# Fitting a minibinder to a Gilliamella four-helix bundle

How do you cover a greasy patch without burying the neighbouring charges unpaired? That is the problem at this site on a four-helix bundle protein from Gilliamella, where nonpolar side chains sit among lysines and acidic residues. All structures and binding effects here are computed, not measured.

Target sequence: MHNKLTNPTQSTFVQPKIFNDLVTLYQCYWQTHCHLPKSFKFTTGEAILTELTGAIRFAVLSNIVDRDNTEECQSAVKQLQLIRASLDVIKGLLCVGWKMKMISHGAFASFNQSIDNIQKQTTGWQRWFMAQVDDEDLN

Starting 68-residue minibinder: NDEGVDDENMSEEQFIALLRSSGGEAILKALLARMDRALDEIFTDPEDRKDLKKLRAEFQELYDEVRQ

Predicted complex (target, then binder):
Amino acid sequence: MHNKLTNPTQSTFVQPKIFNDLVTLYQCYWQTHCHLPKSFKFTTGEAILTELTGAIRFAVLSNIVDRDNTEECQSAVKQLQLIRASLDVIKGLLCVGWKMKMISHGAFASFNQSIDNIQKQTTGWQRWFMAQVDDEDLN
Amino acid sequence: NDEGVDDENMSEEQFIALLRSSGGEAILKALLARMDRALDEIFTDPEDRKDLKKLRAEFQELYDEVRQ
Repeated sequence: MHNKLTNPTQSTFVQPKIFNDLVTLYQCYWQTHCHLPKSFKFTTGEAILTELTGAIRFAVLSNIVDRDNTEECQSAVKQLQLIRASLDVIKGLLCVGWKMKMISHGAFASFNQSIDNIQKQTTGWQRWFMAQVDDEDLN
Repeated sequence: NDEGVDDENMSEEQFIALLRSSGGEAILKALLARMDRALDEIFTDPEDRKDLKKLRAEFQELYDEVRQ
């Protein structure tokens, strides 16, 4: 065996695209966050970070549920709904930052595009989990 | 919408509508509370407090608009 580090499990090493896109959004936002004026950074900026880390947490939790367990799949559906809610909150906070000239027009557009893409992915993932719940209910 | 994501001349009405679609009333209420706590617990420098009070006044006005 030439590479002893390459035995990933599907759930622990293969991160879903949603997780990667959320981390990328966090990284892009962090570059903006570091340059925010103090009064905005420690209030609105911190709220954005809180929502981003919460969304990332729910993406991780949804990825590790037991897909044969109906109750865990139902939890994943709720967690994906919470990701979308957090992204809506982030969108509103970014909108405030843009209006207040704290966030450039280009950055605001880029953040919104990333958020919309992630929200589409959460809808698809939620639909998959709901199909698992329905199949198990037939049993 | 497949058109451009932003309009450089976004109207106040479009801005308020975008904010409402993102849960803006609850967001702004929570932000105002966070600003009050920051004034009470974190911000001691007079210039920082002046800046945060100005920001809070702007957010209060925005909150009042969003919840009508």

Each round makes a swap or two in the best design so far and compares the variant with it. Residues belong to the binder unless marked as the target's.

## The leading loop and its surrounding framework

Q: Round 1 concerns M10, in the loop before helix 1. Its contacts are unknown, because the starting design cannot be placed reliably on the target. What do you predict for complex formation with M10P?

A: It is predicted to be about unaffected, so the start is retained. Proline restricts the backbone, but the placement stays uncertain.

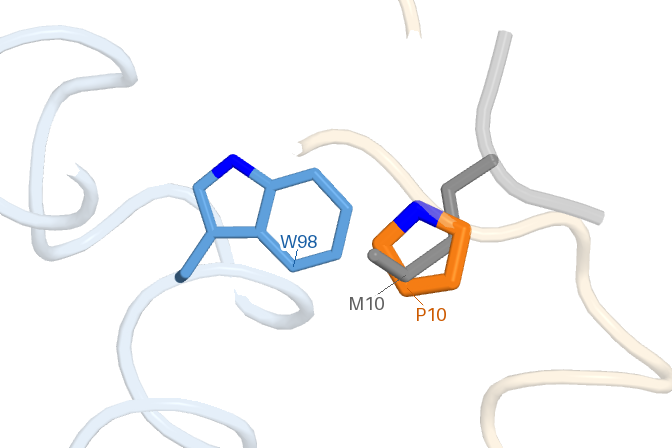
M10P near target W98, with the old side chain gray, the new one orange and target residues blue. Throughout, dashed lines are the polar contacts of just the one model drawn; some don't hold up in repeat predictions, and the text doesn't count them.

Q: Suppose round 2 introduces M10I, a branched side chain at the same unplaced loop position. What happens to binding?

A: Probably little changes, and the swap is dropped. I10 only grazes target W98, perhaps too lightly to matter.

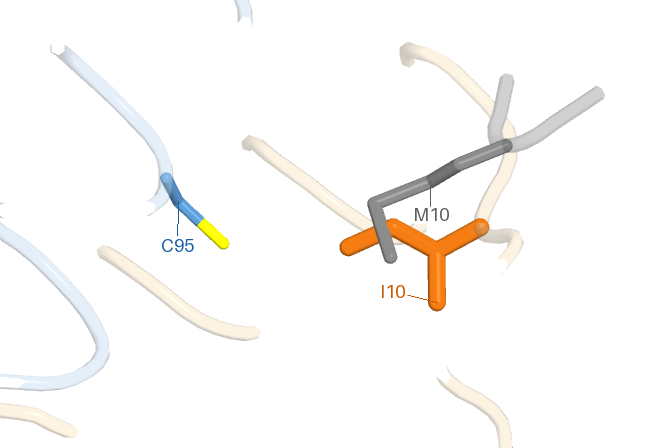
M10I near target C95, with the old binder overlaid on the new pose.

Q: Round 3 tries R34K in helix 2, where the arginine has no established partner. Is this variant worse at binding than the best design so far?

A: No, it is predicted to be about equivalent, and R34 stays. The pose remains unresolved, though keeping the positive charge may explain the tolerance.

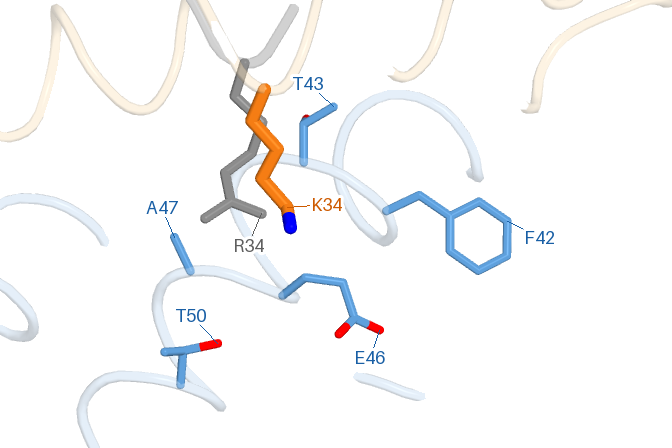
R34K beside target F42, T43, E46, A47 and T50.

Q: Round 4 makes F43D in the loop between helices 2 and 3, where the ring's contacts are undefined. How does complex formation respond?

A: It is predicted to be disfavoured, so F43 stays. Trading an aromatic ring for a charge may remove useful nonpolar surface, but there is no dependable pose to check.

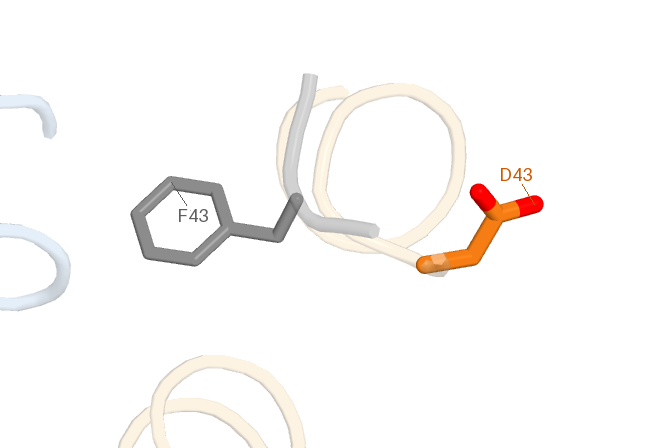
F43D with the old binder overlaid on the new pose and no target residue close enough to draw.

Q: Suppose round 5 introduces L31F, enlarging a helix 2 leucine whose partners are unknown. What happens to binding?

A: It probably weakens, and the swap is set aside. The rigid ring may be awkward to accommodate, although this variant's placement is also uncertain.

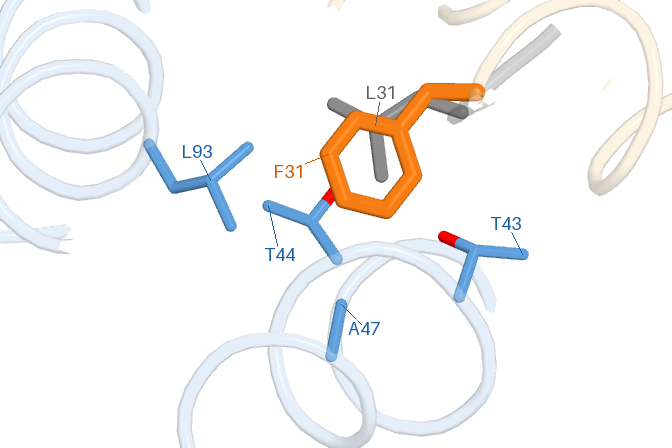
L31F among target T43, T44, A47 and L93.

Q: Round 6 makes the same exchange in helix 1, L18F, again without known contacts for the leucine. Does this variant bind worse?

A: No, predicted binding is about the same, and L18 stays. Without a settled pose, contacts cannot explain why a ring is tolerated here.

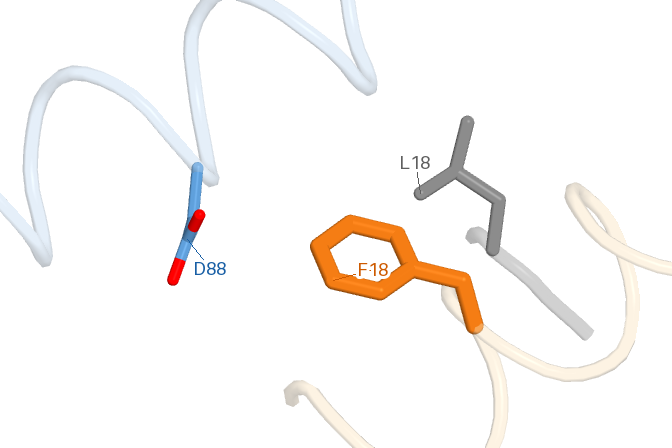
L18F near target D88, with the old binder overlaid on the new pose.

Q: In round 7, E8Y replaces an acid of unknown contacts in the leading loop with an aromatic residue. What do you predict for complex formation?

A: It is expected to be essentially unaffected, so E8 remains. The binder still has no clear placement from which to read a reason.

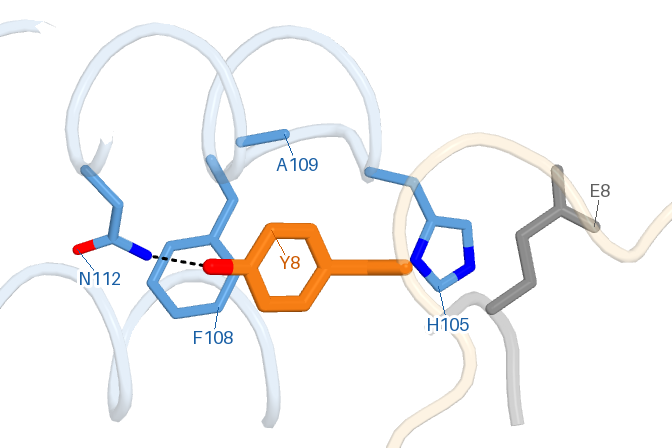
E8Y near target H105, F108, A109 and N112, with the binders overlaid.

Q: Suppose round 8 shortens a helix 2 leucine with no assigned contacts, through L28V. What happens to binding?

A: There is probably little change, and the start remains the best design so far. The smaller nonpolar residue seems tolerated, though its partners are unresolved.

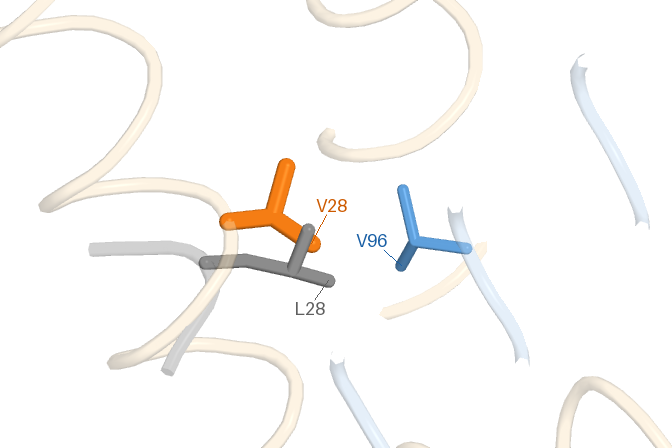
L28V beside target V96.

## The contact faces of helices 1 and 2

Q: Round 9 revisits L31 in helix 2, its contacts still undefined. Is the L31I variant worse at binding than the best design so far?

A: No, it is predicted to be better, and it is carried forward. I31 rests against target L93. Isoleucine matches leucine in size but branches nearer the backbone, so in this setting its shape may fit better than either leucine or the bulkier phenylalanine.

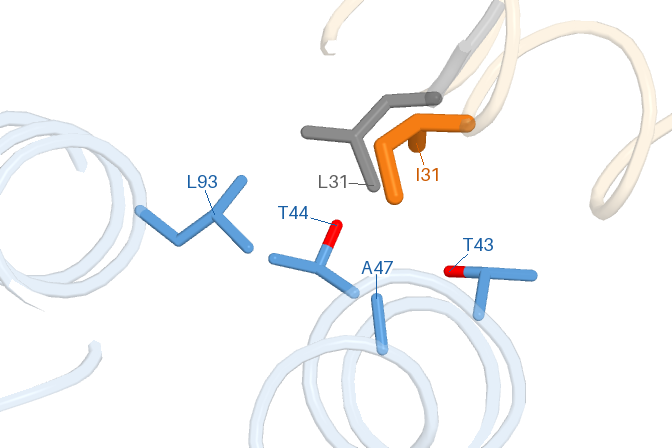
L31I among target T43, T44, A47 and L93.

Q: In helix 1, F15 lies against target C95, V96 and K99. What does F15M, in round 10, do to complex formation?

A: Complex formation is predicted to be favoured, and M15 is kept. It meets target G92, C95 and V96. Elsewhere, N9 reaches target W98, M10 target K91 and L18 target D88, while I27 leaves target L93. Flexible methionine may follow this surface of small residues more closely than a ring can, letting its neighbours approach.

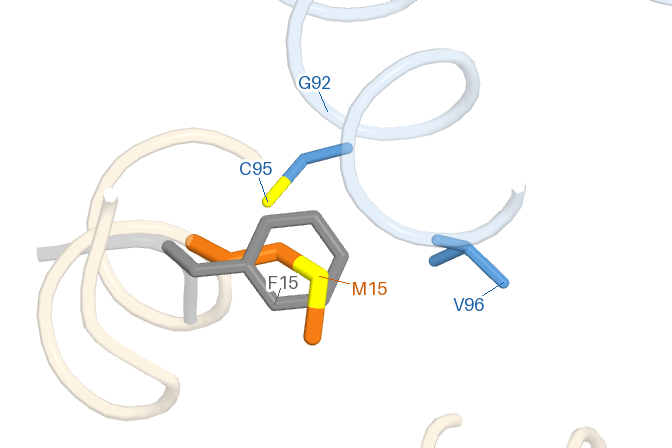
F15M against target G92, C95 and V96, with the binders overlaid.

## The leading loop and the charged edges

Q: D7, in the leading loop, makes no lasting contact with the target. Suppose round 11 introduces D7Y. What happens to binding?

A: It likely improves, and Y7 joins the best design so far. The tyrosine hydrogen-bonds to target K91 and D116, lies against target F108, A109, N112 and D116, and makes a backbone hydrogen bond with target H105. It plausibly anchors the loop by combining reach, a flat ring and a polar tip.

The pose also shifts. E8 gains a backbone hydrogen bond to target H105, E12 a salt bridge with target K99, and M15 contact with target W98. Meanwhile N9 leaves target W98, and M10 leaves target K91 and C95.

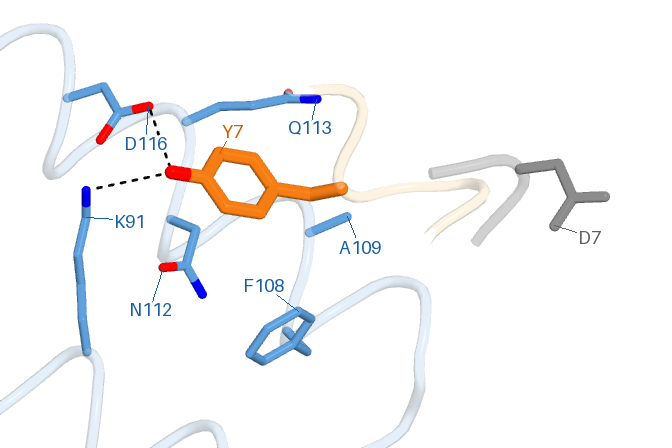
D7Y among target K91, F108, A109, N112, Q113 and D116, with the binders overlaid.

Q: Round 12 tries Y7F, keeping the ring without the hydroxyl that bonds to target K91 and D116. Is this variant worse at binding?

A: Yes, it is predicted to be far worse, so Y7 stays. F7 retains the backbone bond to target H105 and still touches target F108, A109 and N112, but the side-chain hydrogen bonds vanish. Since only the hydroxyl differs, those bonds probably supply much of tyrosine's value.

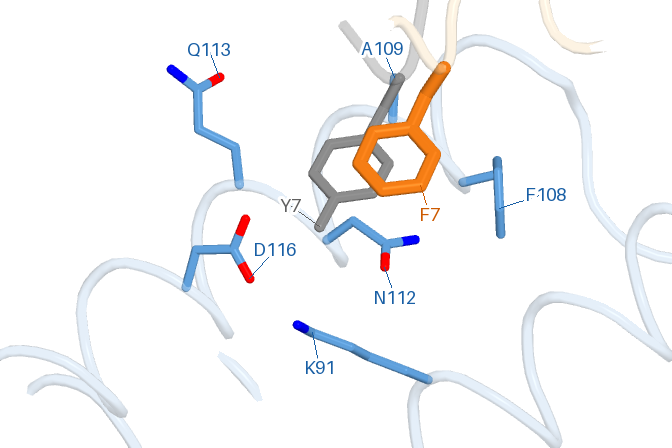
Y7F among target K91, F108, A109, N112, Q113 and D116.

Q: Round 13 pairs M10S in the loop with D48L in helix 3. M10 touches target F108, while D48 lies against target K38 and forms a salt bridge with it. What do you predict for complex formation?

A: It is predicted to be strongly disfavoured, and neither swap is kept. The binder can no longer be placed reliably. Losing a nonpolar contact, a charge pair or both could be responsible, and this round cannot separate them.

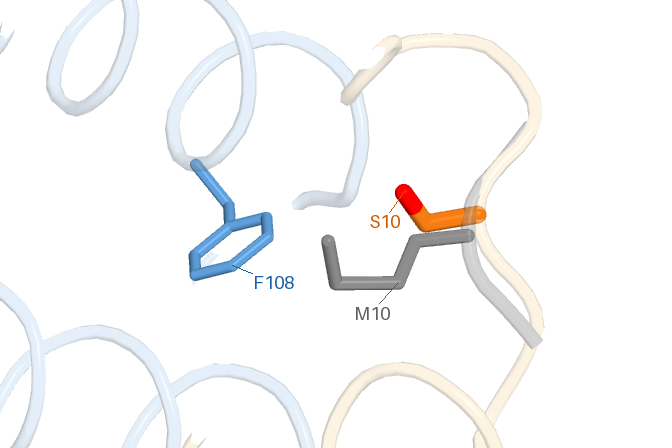
M10S near target F108.

## The nonpolar middle of the interface

Q: Suppose round 14 combines S22L in helix 1 with I31L in helix 2. S22 just brushes target D88 and G92, and I31 contacts target L93. What happens to binding?

A: It likely improves greatly, and both swaps are carried forward. L22 settles against target D88, K91 and G92, and L31 against target T44 and L93. Y7 loses contact with target F108, and I27 with target V89.

L22 may fill space over the target's glycine that serine leaves empty, but neither swap is tested alone here. Isoleucine ranks above leucine at position 31 in round 9, so either that preference depends on context or S22L outweighs it.

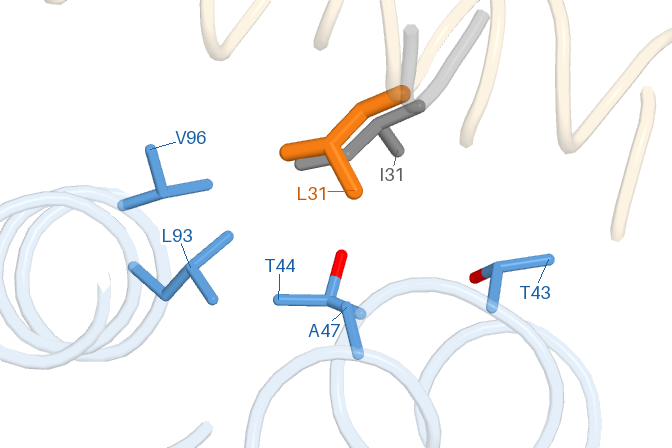
I31L among target T43, T44, A47, L93 and V96.

Q: Round 15 tries L22Q, putting an amide where the helix 1 leucine covers target D88, K91 and G92. Does this variant bind worse?

A: Yes, predicted binding is worse, and L22 stays. Q22 still reaches target D88 and K91 but misses target G92. M10 loses target W98 and F108, and M15 loses target K99, although E12 gains target W98 and I27 target V89. A branched hydrocarbon probably covers the glycine surface better than a polar group does.

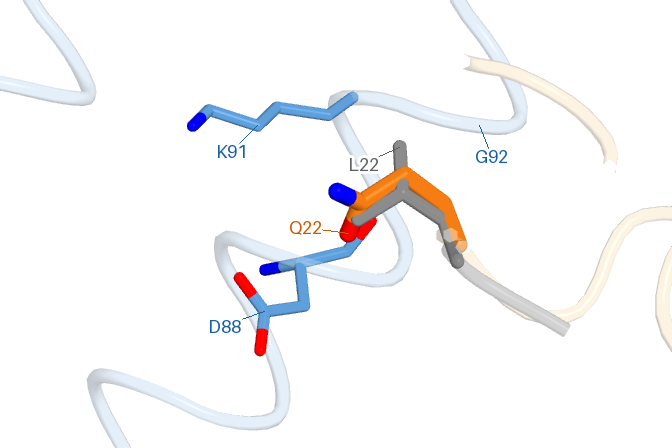
L22Q beside target D88, K91 and G92.

Q: In helix 3, L62 sits against target V96, K99 and M100. What does L62A, in round 16, do to complex formation?

A: It is predicted to be disfavoured, so L62 stays. A62 reaches only target K99, apparently too short to cover the valine and methionine. Around that target lysine, I16 gains contact and E65 a salt bridge, while E12 and M15 lose their packing. Y7 regains target F108, but these gains seem not to compensate.

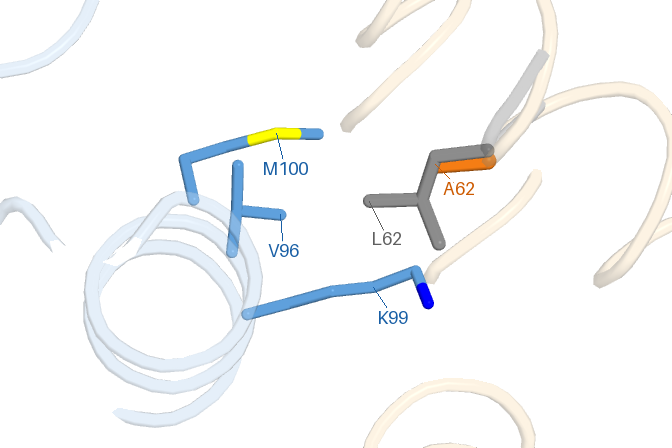
L62A beside target V96, K99 and M100.

## The whole interface

The best design overall comes from round 14, and its predicted binding is far better than the start's. It carries D7Y, F15M and S22L, with position 31 back at leucine.

Its sequence: NDEGVDYENMSEEQMIALLRSLGGEAILKALLARMDRALDEIFTDPEDRKDLKKLRAEFQELYDEVRQ

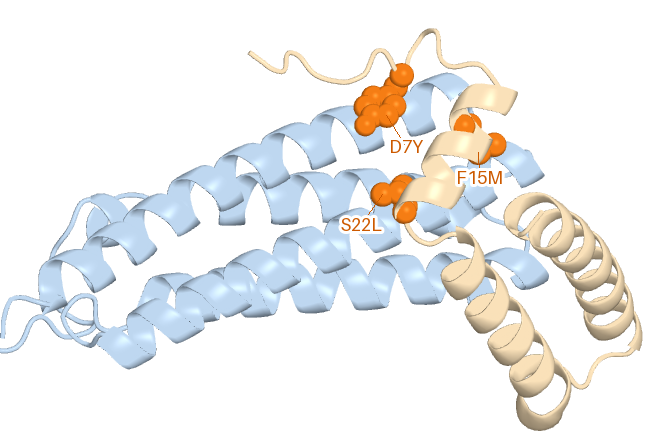
The final complex, with the target pale blue, the binder pale orange and side chains that differ from the start as orange spheres.

The predictions favour a broad nonpolar face with polar anchors at its edges. In the confidently modelled final interface, M15, L18, L19, L22, I27, L28 and L31 cover the target helix running through G92, L93, C95 and V96. L55, F59 and L62 extend that cover to target F40 and M100, and F43 rests on target K38, S39 and F42. At the edges, Y7 bonds to target K91 and D116, E12 pairs with target K99, and D48 with target K38.

The favoured choices are tyrosine with its hydroxyl at 7, flexible methionine at 15, leucine at 22 and 62, and a branched aliphatic residue at 31. The predictions argue against phenylalanine at 7 or 31, glutamine at 22, aspartate at 43, alanine at 62, and combining M10S with D48L.